The target was a SEC-C motif protein from Hyphomicrobiales.

Target sequence: MNCVCGSGKTYDDCCGPLLARTRSAASPEALMRSRYAAYALKDFDYIVETTDPERRDLFDHDVNRAWMEESDFLELRVLGSSEKGSRGTVEFIARFRRGGGPEQSHHERSQFRKARGRWYFSEGEAVD

Starting binder: DELEKVIKKEVKKLLKIGRKLKKKNPNFTTHKILRRLRDPETGKDVIVEFVIKNNPSQPLRILYRIIKYLQ

A model of the two together, with the target as the first chain:
Amino acid sequence: MNCVCGSGKTYDDCCGPLLARTRSAASPEALMRSRYAAYALKDFDYIVETTDPERRDLFDHDVNRAWMEESDFLELRVLGSSEKGSRGTVEFIARFRRGGGPEQSHHERSQFRKARGRWYFSEGEAVD
Amino acid sequence: DELEKVIKKEVKKLLKIGRKLKKKNPNFTTHKILRRLRDPETGKDVIVEFVIKNNPSQPLRILYRIIKYLQ
Repeated sequence: MNCVCGSGKTYDDCCGPLLARTRSAASPEALMRSRYAAYALKDFDYIVETTDPERRDLFDHDVNRAWMEESDFLELRVLGSSEKGSRGTVEFIARFRRGGGPEQSHHERSQFRKARGRWYFSEGEAVD
Repeated sequence: DELEKVIKKEVKKLLKIGRKLKKKNPNFTTHKILRRLRDPETGKDVIVEFVIKNNPSQPLRILYRIIKYLQ
């Protein structure tokens, strides 16, 4: 069964161990793919746990949980990623649908930070 | 630190504003707000820019930066 993150690997060989919390992401791209899988599988706790601890209270959890629950995640395409020291960037396009509505496409450049041996999502910026 | 606590209290208020903005216009993307807050350690005011972001993949989050310390 191919992983929903679109890596071409099976779930068990890709995002599965990360969502099971038995391993942590080895790279910003691995973290981003696992967070996409968490959105698709409705694991909001994983999203909070993988958000930079200093930024967890900077977003509306109830609104974000509702958005996750109302959305169908259709495709992820990673355009590129980079890692320099404790910082990382992943650029991707995600396709999704909200509440049975029209398919939407979101192009984003996300920033990641490594702290105490773990990668965390920091912030994302839409690419127009 | 103490300024961070003040800023985070303000973030809670701004998230409520963000919910109202989203209700009125579900497709808004950003809303910038300036606030004058007191730094408890120095006793001086700071101007902080807050940005309420409502991106499709990350609804209702706050970015902030201190843009000026007042005397």

All structures and effects on binding described here were computed predictions, not measurements.

The first edit, Leu63→Val, shortened a residue in the binder's third strand that grazed target Arg55 and Glu123. Carrying it, the design was predicted to bind more strongly, and it became the template for further edits. Valine made the same marginal contacts, while binder Lys53 gained a salt bridge to target Glu123. The smaller, strand-favoring side chain may have made room for that pairing.

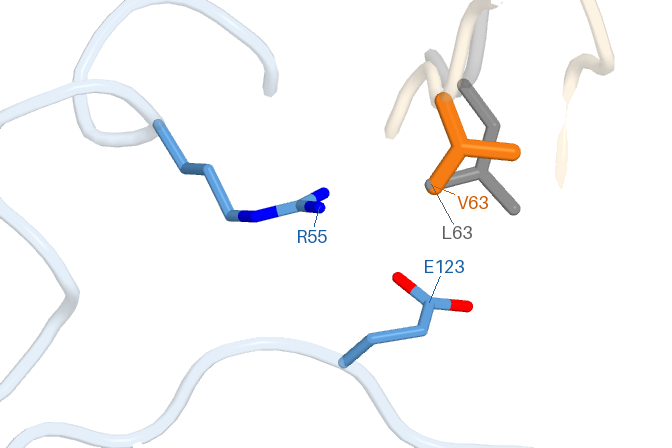
Leu63→Val beside target Arg55 and Glu123, with the old side chain gray, the new one orange and target residues blue. Each close-up shows one of several predicted models, with close polar atoms joined by dashes; some don't hold up in repeat predictions, and the text doesn't count them.

Pro59→Glu replaced a binder loop residue that lay against target Val63, Asn64 and Trp67, its backbone hydrogen-bonded to Asn64. The variant was expected to lose much of its affinity and was dropped. No reliable pose emerged. A flexible, charged side chain was probably a poor substitute for a rigid ring on this partly nonpolar surface.

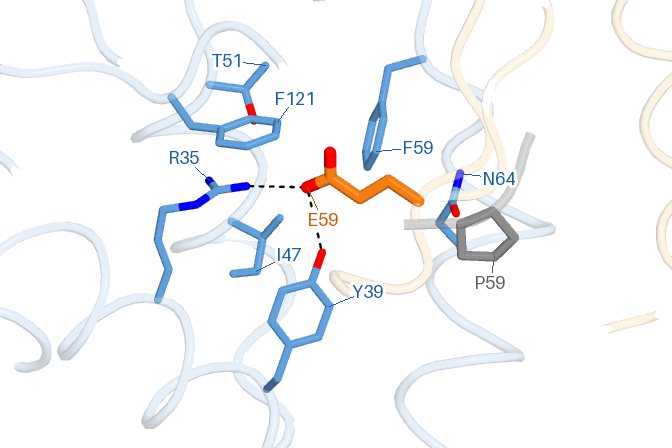
Pro59→Glu among target Tyr39, Phe59, Asn64 and Phe121.

Lys53→Asp/Val63→Ala altered the binder lysine paired with target Glu123 and the valine that skimmed target Arg55 and Glu123. Of the two designs, the template was by far the better predicted binder. The variant could not be placed with confidence. Repulsion between aspartate and Glu123 was plausible, but could not be separated from the effect of alanine.

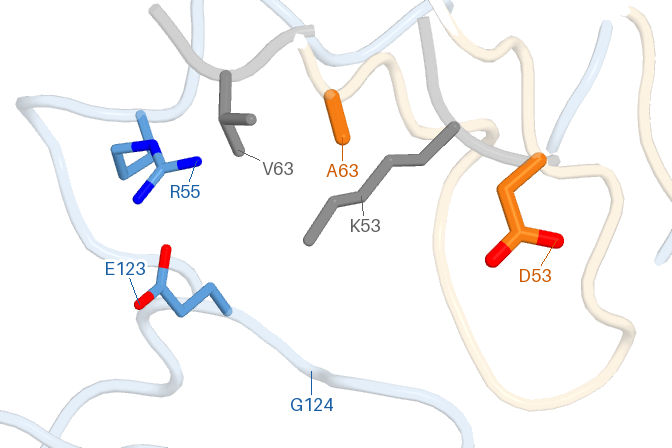
Lys53→Asp/Val63→Ala with target Arg55, Glu123 and Gly124.

In Val11→Met/Gln58→Tyr, the binder's helical valine had rested on target Leu58, and its loop glutamine had brushed target Arg35, Tyr39, Asn64 and Phe121. As modelled, the variant bound far less strongly, and it was discarded. Its pose was uncertain; either larger side chain might have crowded the interface.

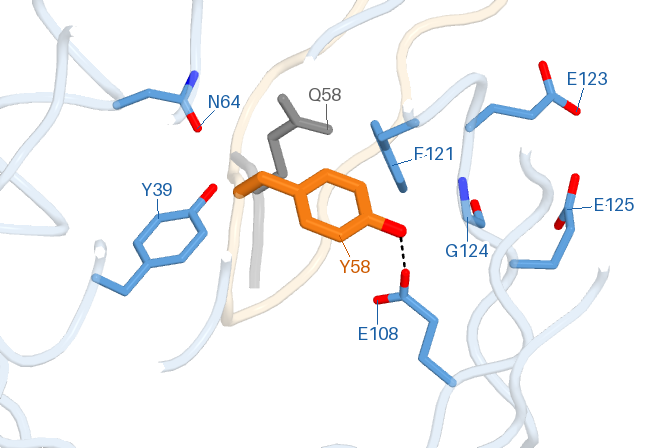
Gln58→Tyr near target Tyr39, Asn64, Glu108 and Phe121.

Ser57→Asn/Ile62→Val changed a binder loop serine hydrogen-bonded to target His106 and a strand residue whose backbone paired with target Leu58. The prediction was much looser binding, so the template stood. Without a dependable pose, the contacts could not explain the loss.

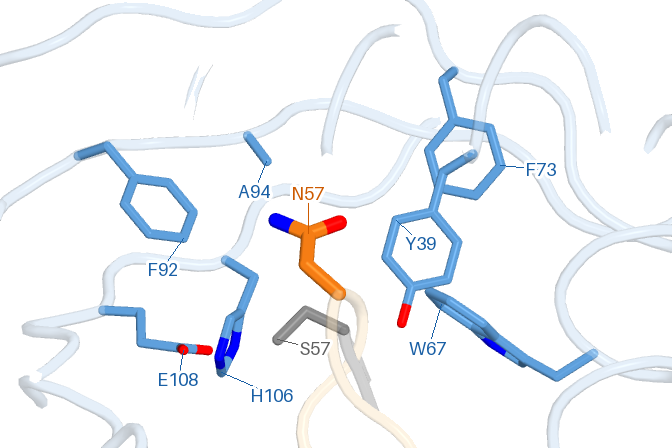
Ser57→Asn near target Trp67, His106 and Glu108.

Ser57→Lys/Arg61→Met replaced the same serine and a third-strand arginine, which lay on target Phe59, formed a salt bridge with Glu123 and hydrogen-bonded to the Gly124 backbone. Carrying both edits, the binder was computed to be far weaker, and neither was kept. No clear binding mode was found. Loss of either residue's polar contacts could have contributed, as could burial of the lysine's charge.

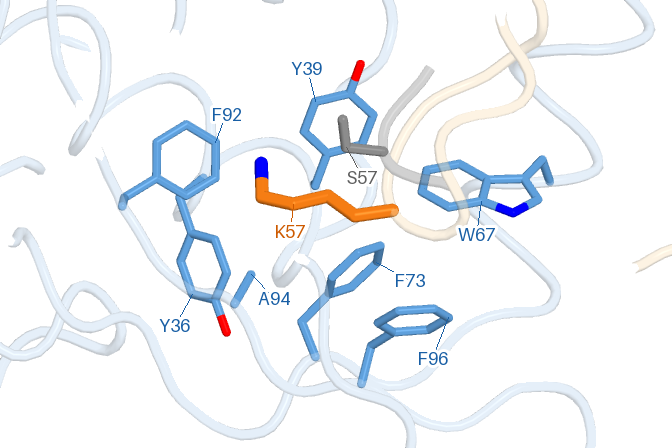
Ser57→Lys among target Tyr39, Trp67, Phe73 and Phe96.

Arg61→Glu reversed the charge of that arginine, the partner of target Phe59, Glu123 and Gly124. The variant was expected to lose affinity sharply and was set aside. Its placement was unresolved, but an acid facing target Glu123 would probably have turned attraction into repulsion.

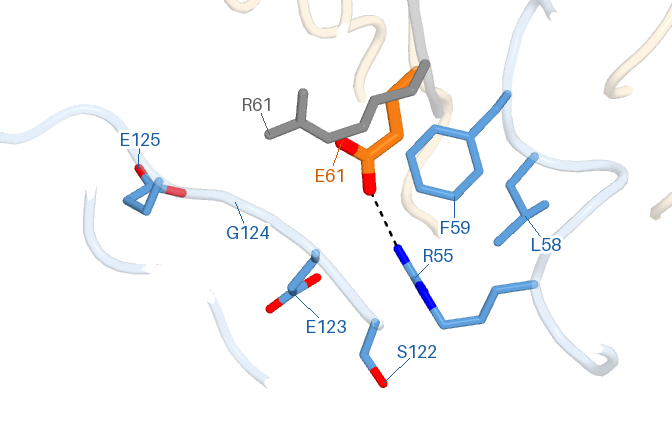
Arg61→Glu with target Phe59, Glu123, Gly124 and Glu125.

Leu60→Phe/Arg61→Ile changed the arginine and its neighbor, which touched target Val63 and paired backbones with target Asp60. Between template and variant, the prediction heavily favored the template. No trustworthy complex resulted, leaving open whether the bulky ring, the loss of arginine or both were responsible.

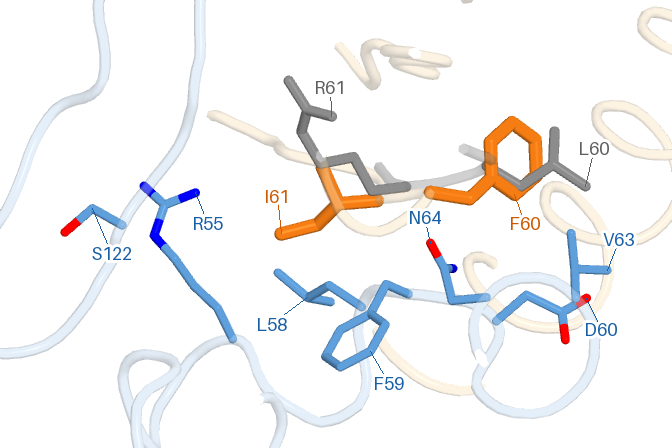
Leu60→Phe/Arg61→Ile beside target Leu58, Phe59, Asp60 and Val63.

Pro56→Phe/Gln58→Ser edited the binder loop, where the proline's backbone hydrogen-bonded to target Trp67 and the glutamine made only glancing contacts. The variant was predicted to bind about as strongly as the template, which was retained. Phenylalanine nestled against target Trp67, Phe73, Phe92, Ala94, Phe96, His106 and Glu108, and the loop backbone bonded to Glu108, while the new serine grazed target Phe59 and Asn64. However, binder Ser57 let go of target His106, and binder Pro59 of target Val63. These losses may have offset the new aromatic packing.

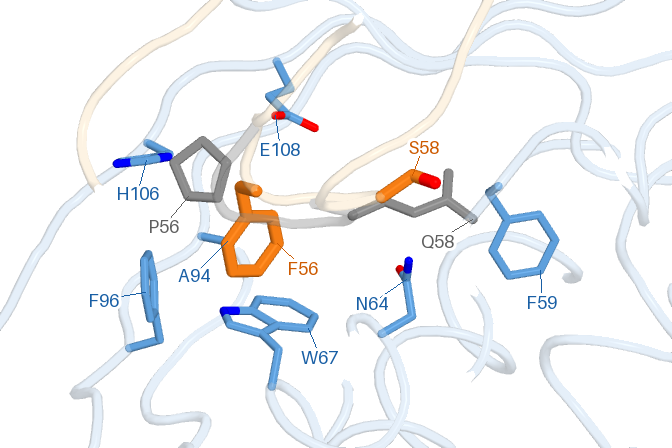
Pro56→Phe/Gln58→Ser with target Phe59, Trp67, Phe96 and His106.

Lys22→Leu/Asn55→Ile replaced a binder helix lysine that lay on target Val63, near the like charge of target Arg98, and a loop asparagine that brushed target His106, Glu108, Gly124 and Ala126. Computed binding was much tighter, and the variant became the template. Both new side chains made only light contact. Binder Gln58 gained a hydrogen bond to target Thr51 and packing against target Phe59, and binder Leu60 settled onto target Asp60, although the loop's hydrogen bonds to target Trp67 and His106 disappeared. Relief of repulsion and a reseated loop were both plausible causes, with neither edit tested alone.

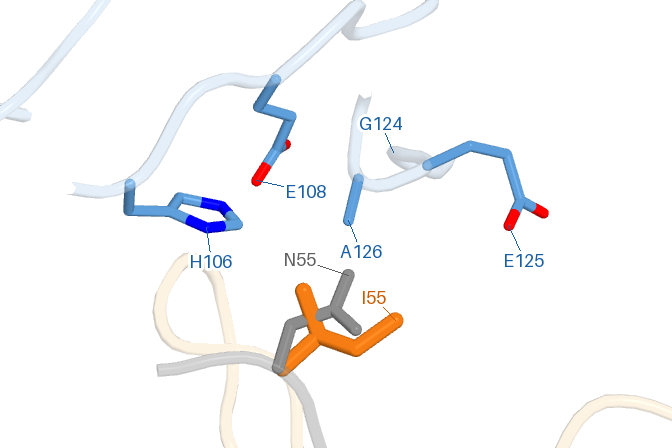
Asn55→Ile near target His106, Glu108 and Gly124.

Leu22→Ser exchanged the newly introduced leucine, which just reached target Val63. Carrying serine, the binder was predicted to be weaker, so leucine stayed. Serine made no persistent target contact. Removing the original charge was apparently not sufficient; leucine may also have supplied nonpolar surface or steadied the helix.

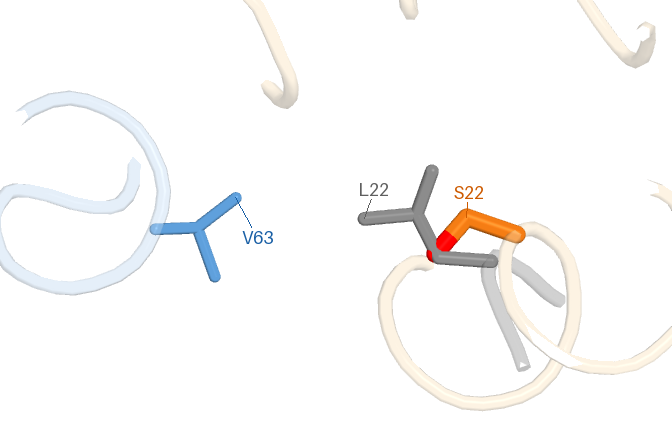
Leu22→Ser with target Val63.

Arg61→Leu/Ile62→Val altered the binder arginine that engaged target Phe59, Glu123 and Gly124, and the isoleucine backbone-paired with target Leu58. The variant was expected to lose affinity and was not adopted. Leucine lay against target Leu58 and Phe59, and valine preserved the backbone bond. The cost probably came from lost polar contacts: those of the arginine, a salt bridge from binder Lys53 to target Glu125, and the bond from binder Gln58 to target Thr51.

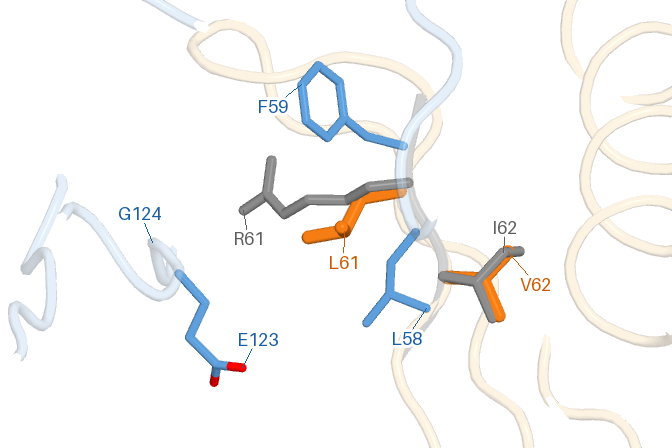
Arg61→Leu/Ile62→Val beside target Leu58, Phe59, Glu123 and Gly124.

Arg61→Leu then came alone, again replacing the partner of target Phe59, Glu123 and Gly124. Of the two designs, the template remained the better predicted binder. Leucine touched target Leu58, Phe59 and Glu123, while binder Arg19 slipped off target Val63. In this setting, the added packing apparently did not repay the lost salt bridge and hydrogen bond.

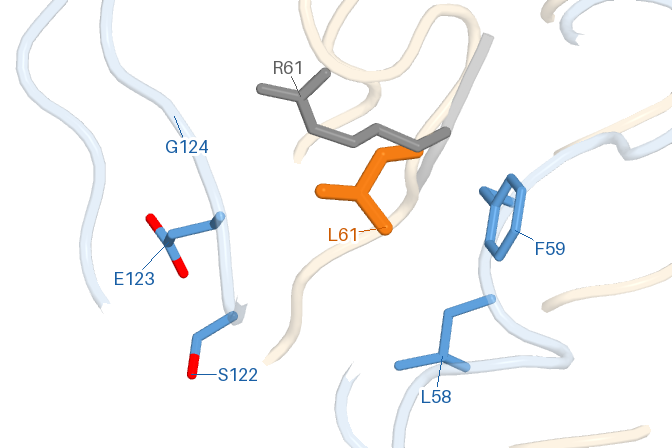
Arg61→Leu with target Leu58, Phe59 and Glu123.

Val63→Asp changed the binder valine that by now rested against target Glu123. In the prediction, the variant bound far less strongly, and it was rejected. Aspartate found no lasting contact, binder Lys53 lost its salt bridges to target Glu123 and Glu125, and binder Gln58 lost its bond to target Thr51. An added negative charge probably disturbed the fit along this acidic stretch.

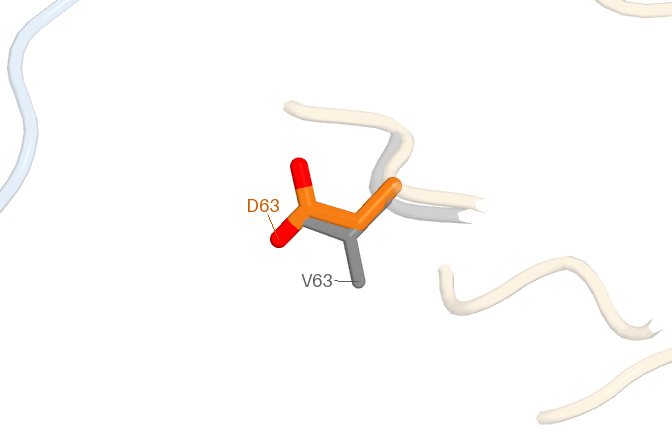
Val63→Asp, with the old binder laid onto the new pose and no target residue close enough to draw.

Leu60→Glu/Arg61→Ala replaced the binder leucine lying on target Asp60 and Val63, together with the arginine bridged to target Glu123. Modelled binding was much looser, and the template was unchanged. No credible pose was obtained. Glutamate may have repelled target Asp60, while alanine offered little to cover target Phe59.

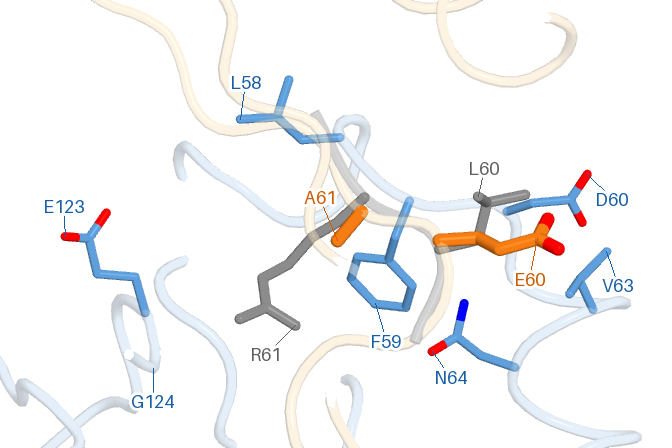
Leu60→Glu/Arg61→Ala near target Phe59, Asp60, Val63 and Glu123.

Arg19→His edited a binder helix residue that formed salt bridges with target Asp60 and Asp62 and leaned on target Val63. Carrying histidine, the binder was predicted to be far weaker, so arginine was kept. The variant's pose was indeterminate. Shorter and mostly uncharged, histidine was unlikely to sustain those salt bridges.

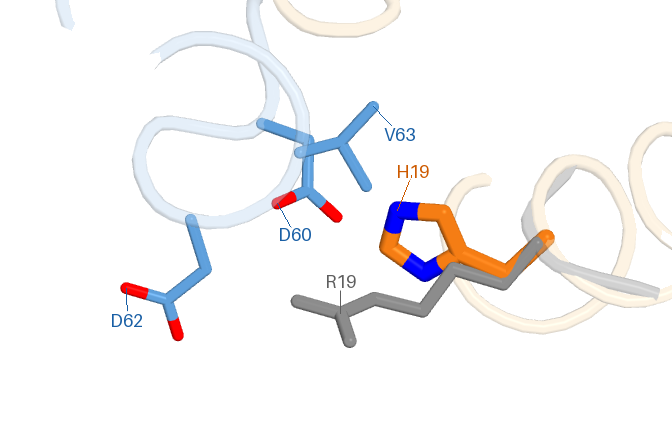
Arg19→His laid onto the earlier design's pose, with target Asp60, Asp62 and Val63.

Gln58→Leu/Arg61→Leu replaced the binder glutamine that bonded to target Thr51 and lay on target Phe59 and Phe121, along with the arginine that engaged target Phe59, Glu123 and Gly124. The variant was expected to gain substantial affinity and became the template. Binder Leu58 lay on both phenylalanines, and binder Leu61 on target Leu58, Phe59 and Glu123. Packing also spread, with binder Leu15 meeting target Leu58 and binder Ile55 meeting target Glu108 and Gly124. Because Arg61→Leu alone had been unfavorable, the gain depended on Gln58→Leu, either by itself or in cooperation with its partner. Leucine probably suited the aromatic surface better than an amide, which is costly to strip of water.

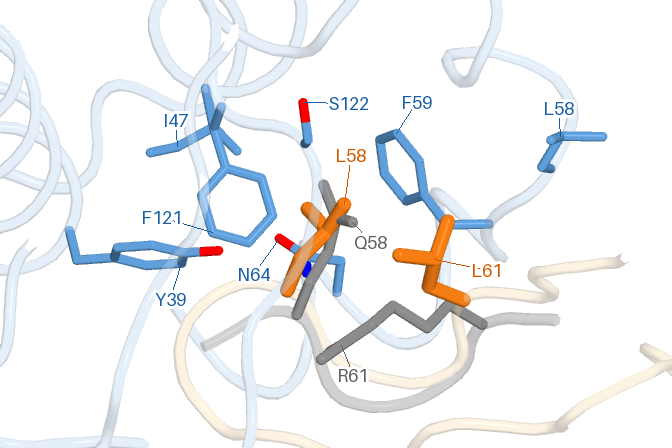
Gln58→Leu/Arg61→Leu among target Tyr39, Ile47, Leu58, Phe59 and Phe121.

Ile62→Val trimmed the binder residue whose backbone paired with target Leu58. The variant was computed to bind about as strongly, and the template stayed. The hydrogen bond persisted, consistent with a contact that relied on the main chain and tolerated either branched side chain.

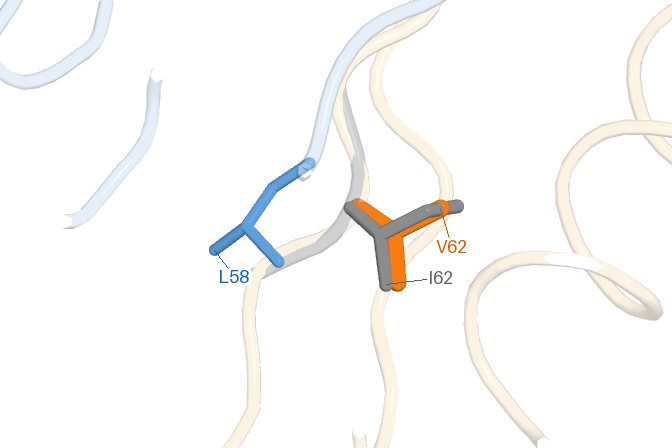
Ile62→Val beside target Leu58.

Lys24→Glu/Tyr69→Arg changed binder residues in the helix and third strand, neither in steady contact with the target. Predicted binding was much like the template's, and the edits were not carried forward. The new side chains also stayed clear of the target, which probably explained the indifference.

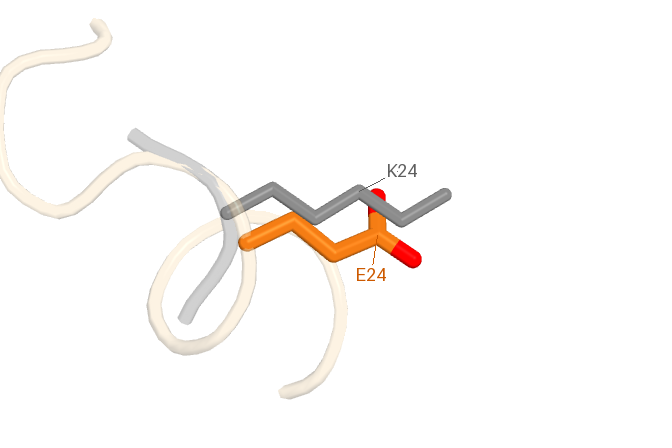
Lys24→Glu, with no target residue close enough to draw.

The best design thus carried Lys22→Leu/Asn55→Ile/Gln58→Leu/Arg61→Leu/Leu63→Val. Its interface was modelled with confidence, and its predicted binding far exceeded that of the starting design.

Final binder: DELEKVIKKEVKKLLKIGRKLLKKNPNFTTHKILRRLRDPETGKDVIVEFVIKNIPSLPLLIVYRIIKYLQ

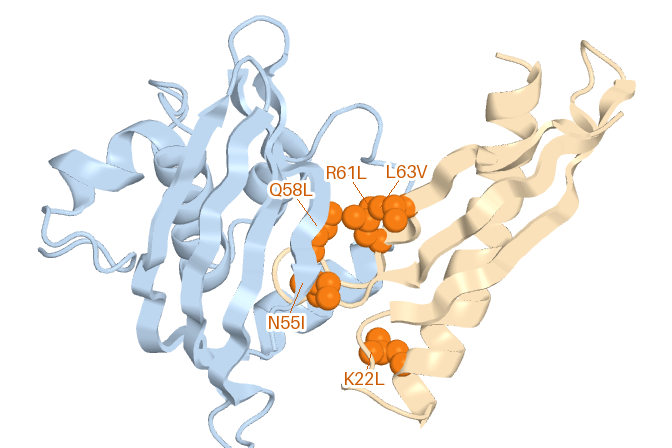
The final complex, with the target pale blue, the binder pale orange and side chains that differ from the start as orange spheres.

The predictions favored a binder that paired its backbone, at positions 60 and 62, with target Asp60 and Leu58, and covered target Leu58, Phe59 and Phe121 with nonpolar side chains. Binder Val11, Leu15, Leu58, Leu61 and Tyr64 supplied that cover, although leucine at 61 was favored only alongside leucine at 58. Proline at binder position 59, against target Trp67, was worth preserving. Valine was preferred at binder position 63, as was the combination of Leu22 and Ile55, while position 62 accepted isoleucine or valine.

Around this core, the favored design met target acids with positive charges: binder Lys8 with Asp57, Arg19 with Asp60 and Lys53 with Glu123. The changes to avoid were acids at binder positions 59, 61 and 63, histidine at 19 and serine at 22. Acids at 53 and 60 were also suspect, though each was tried only together with another edit.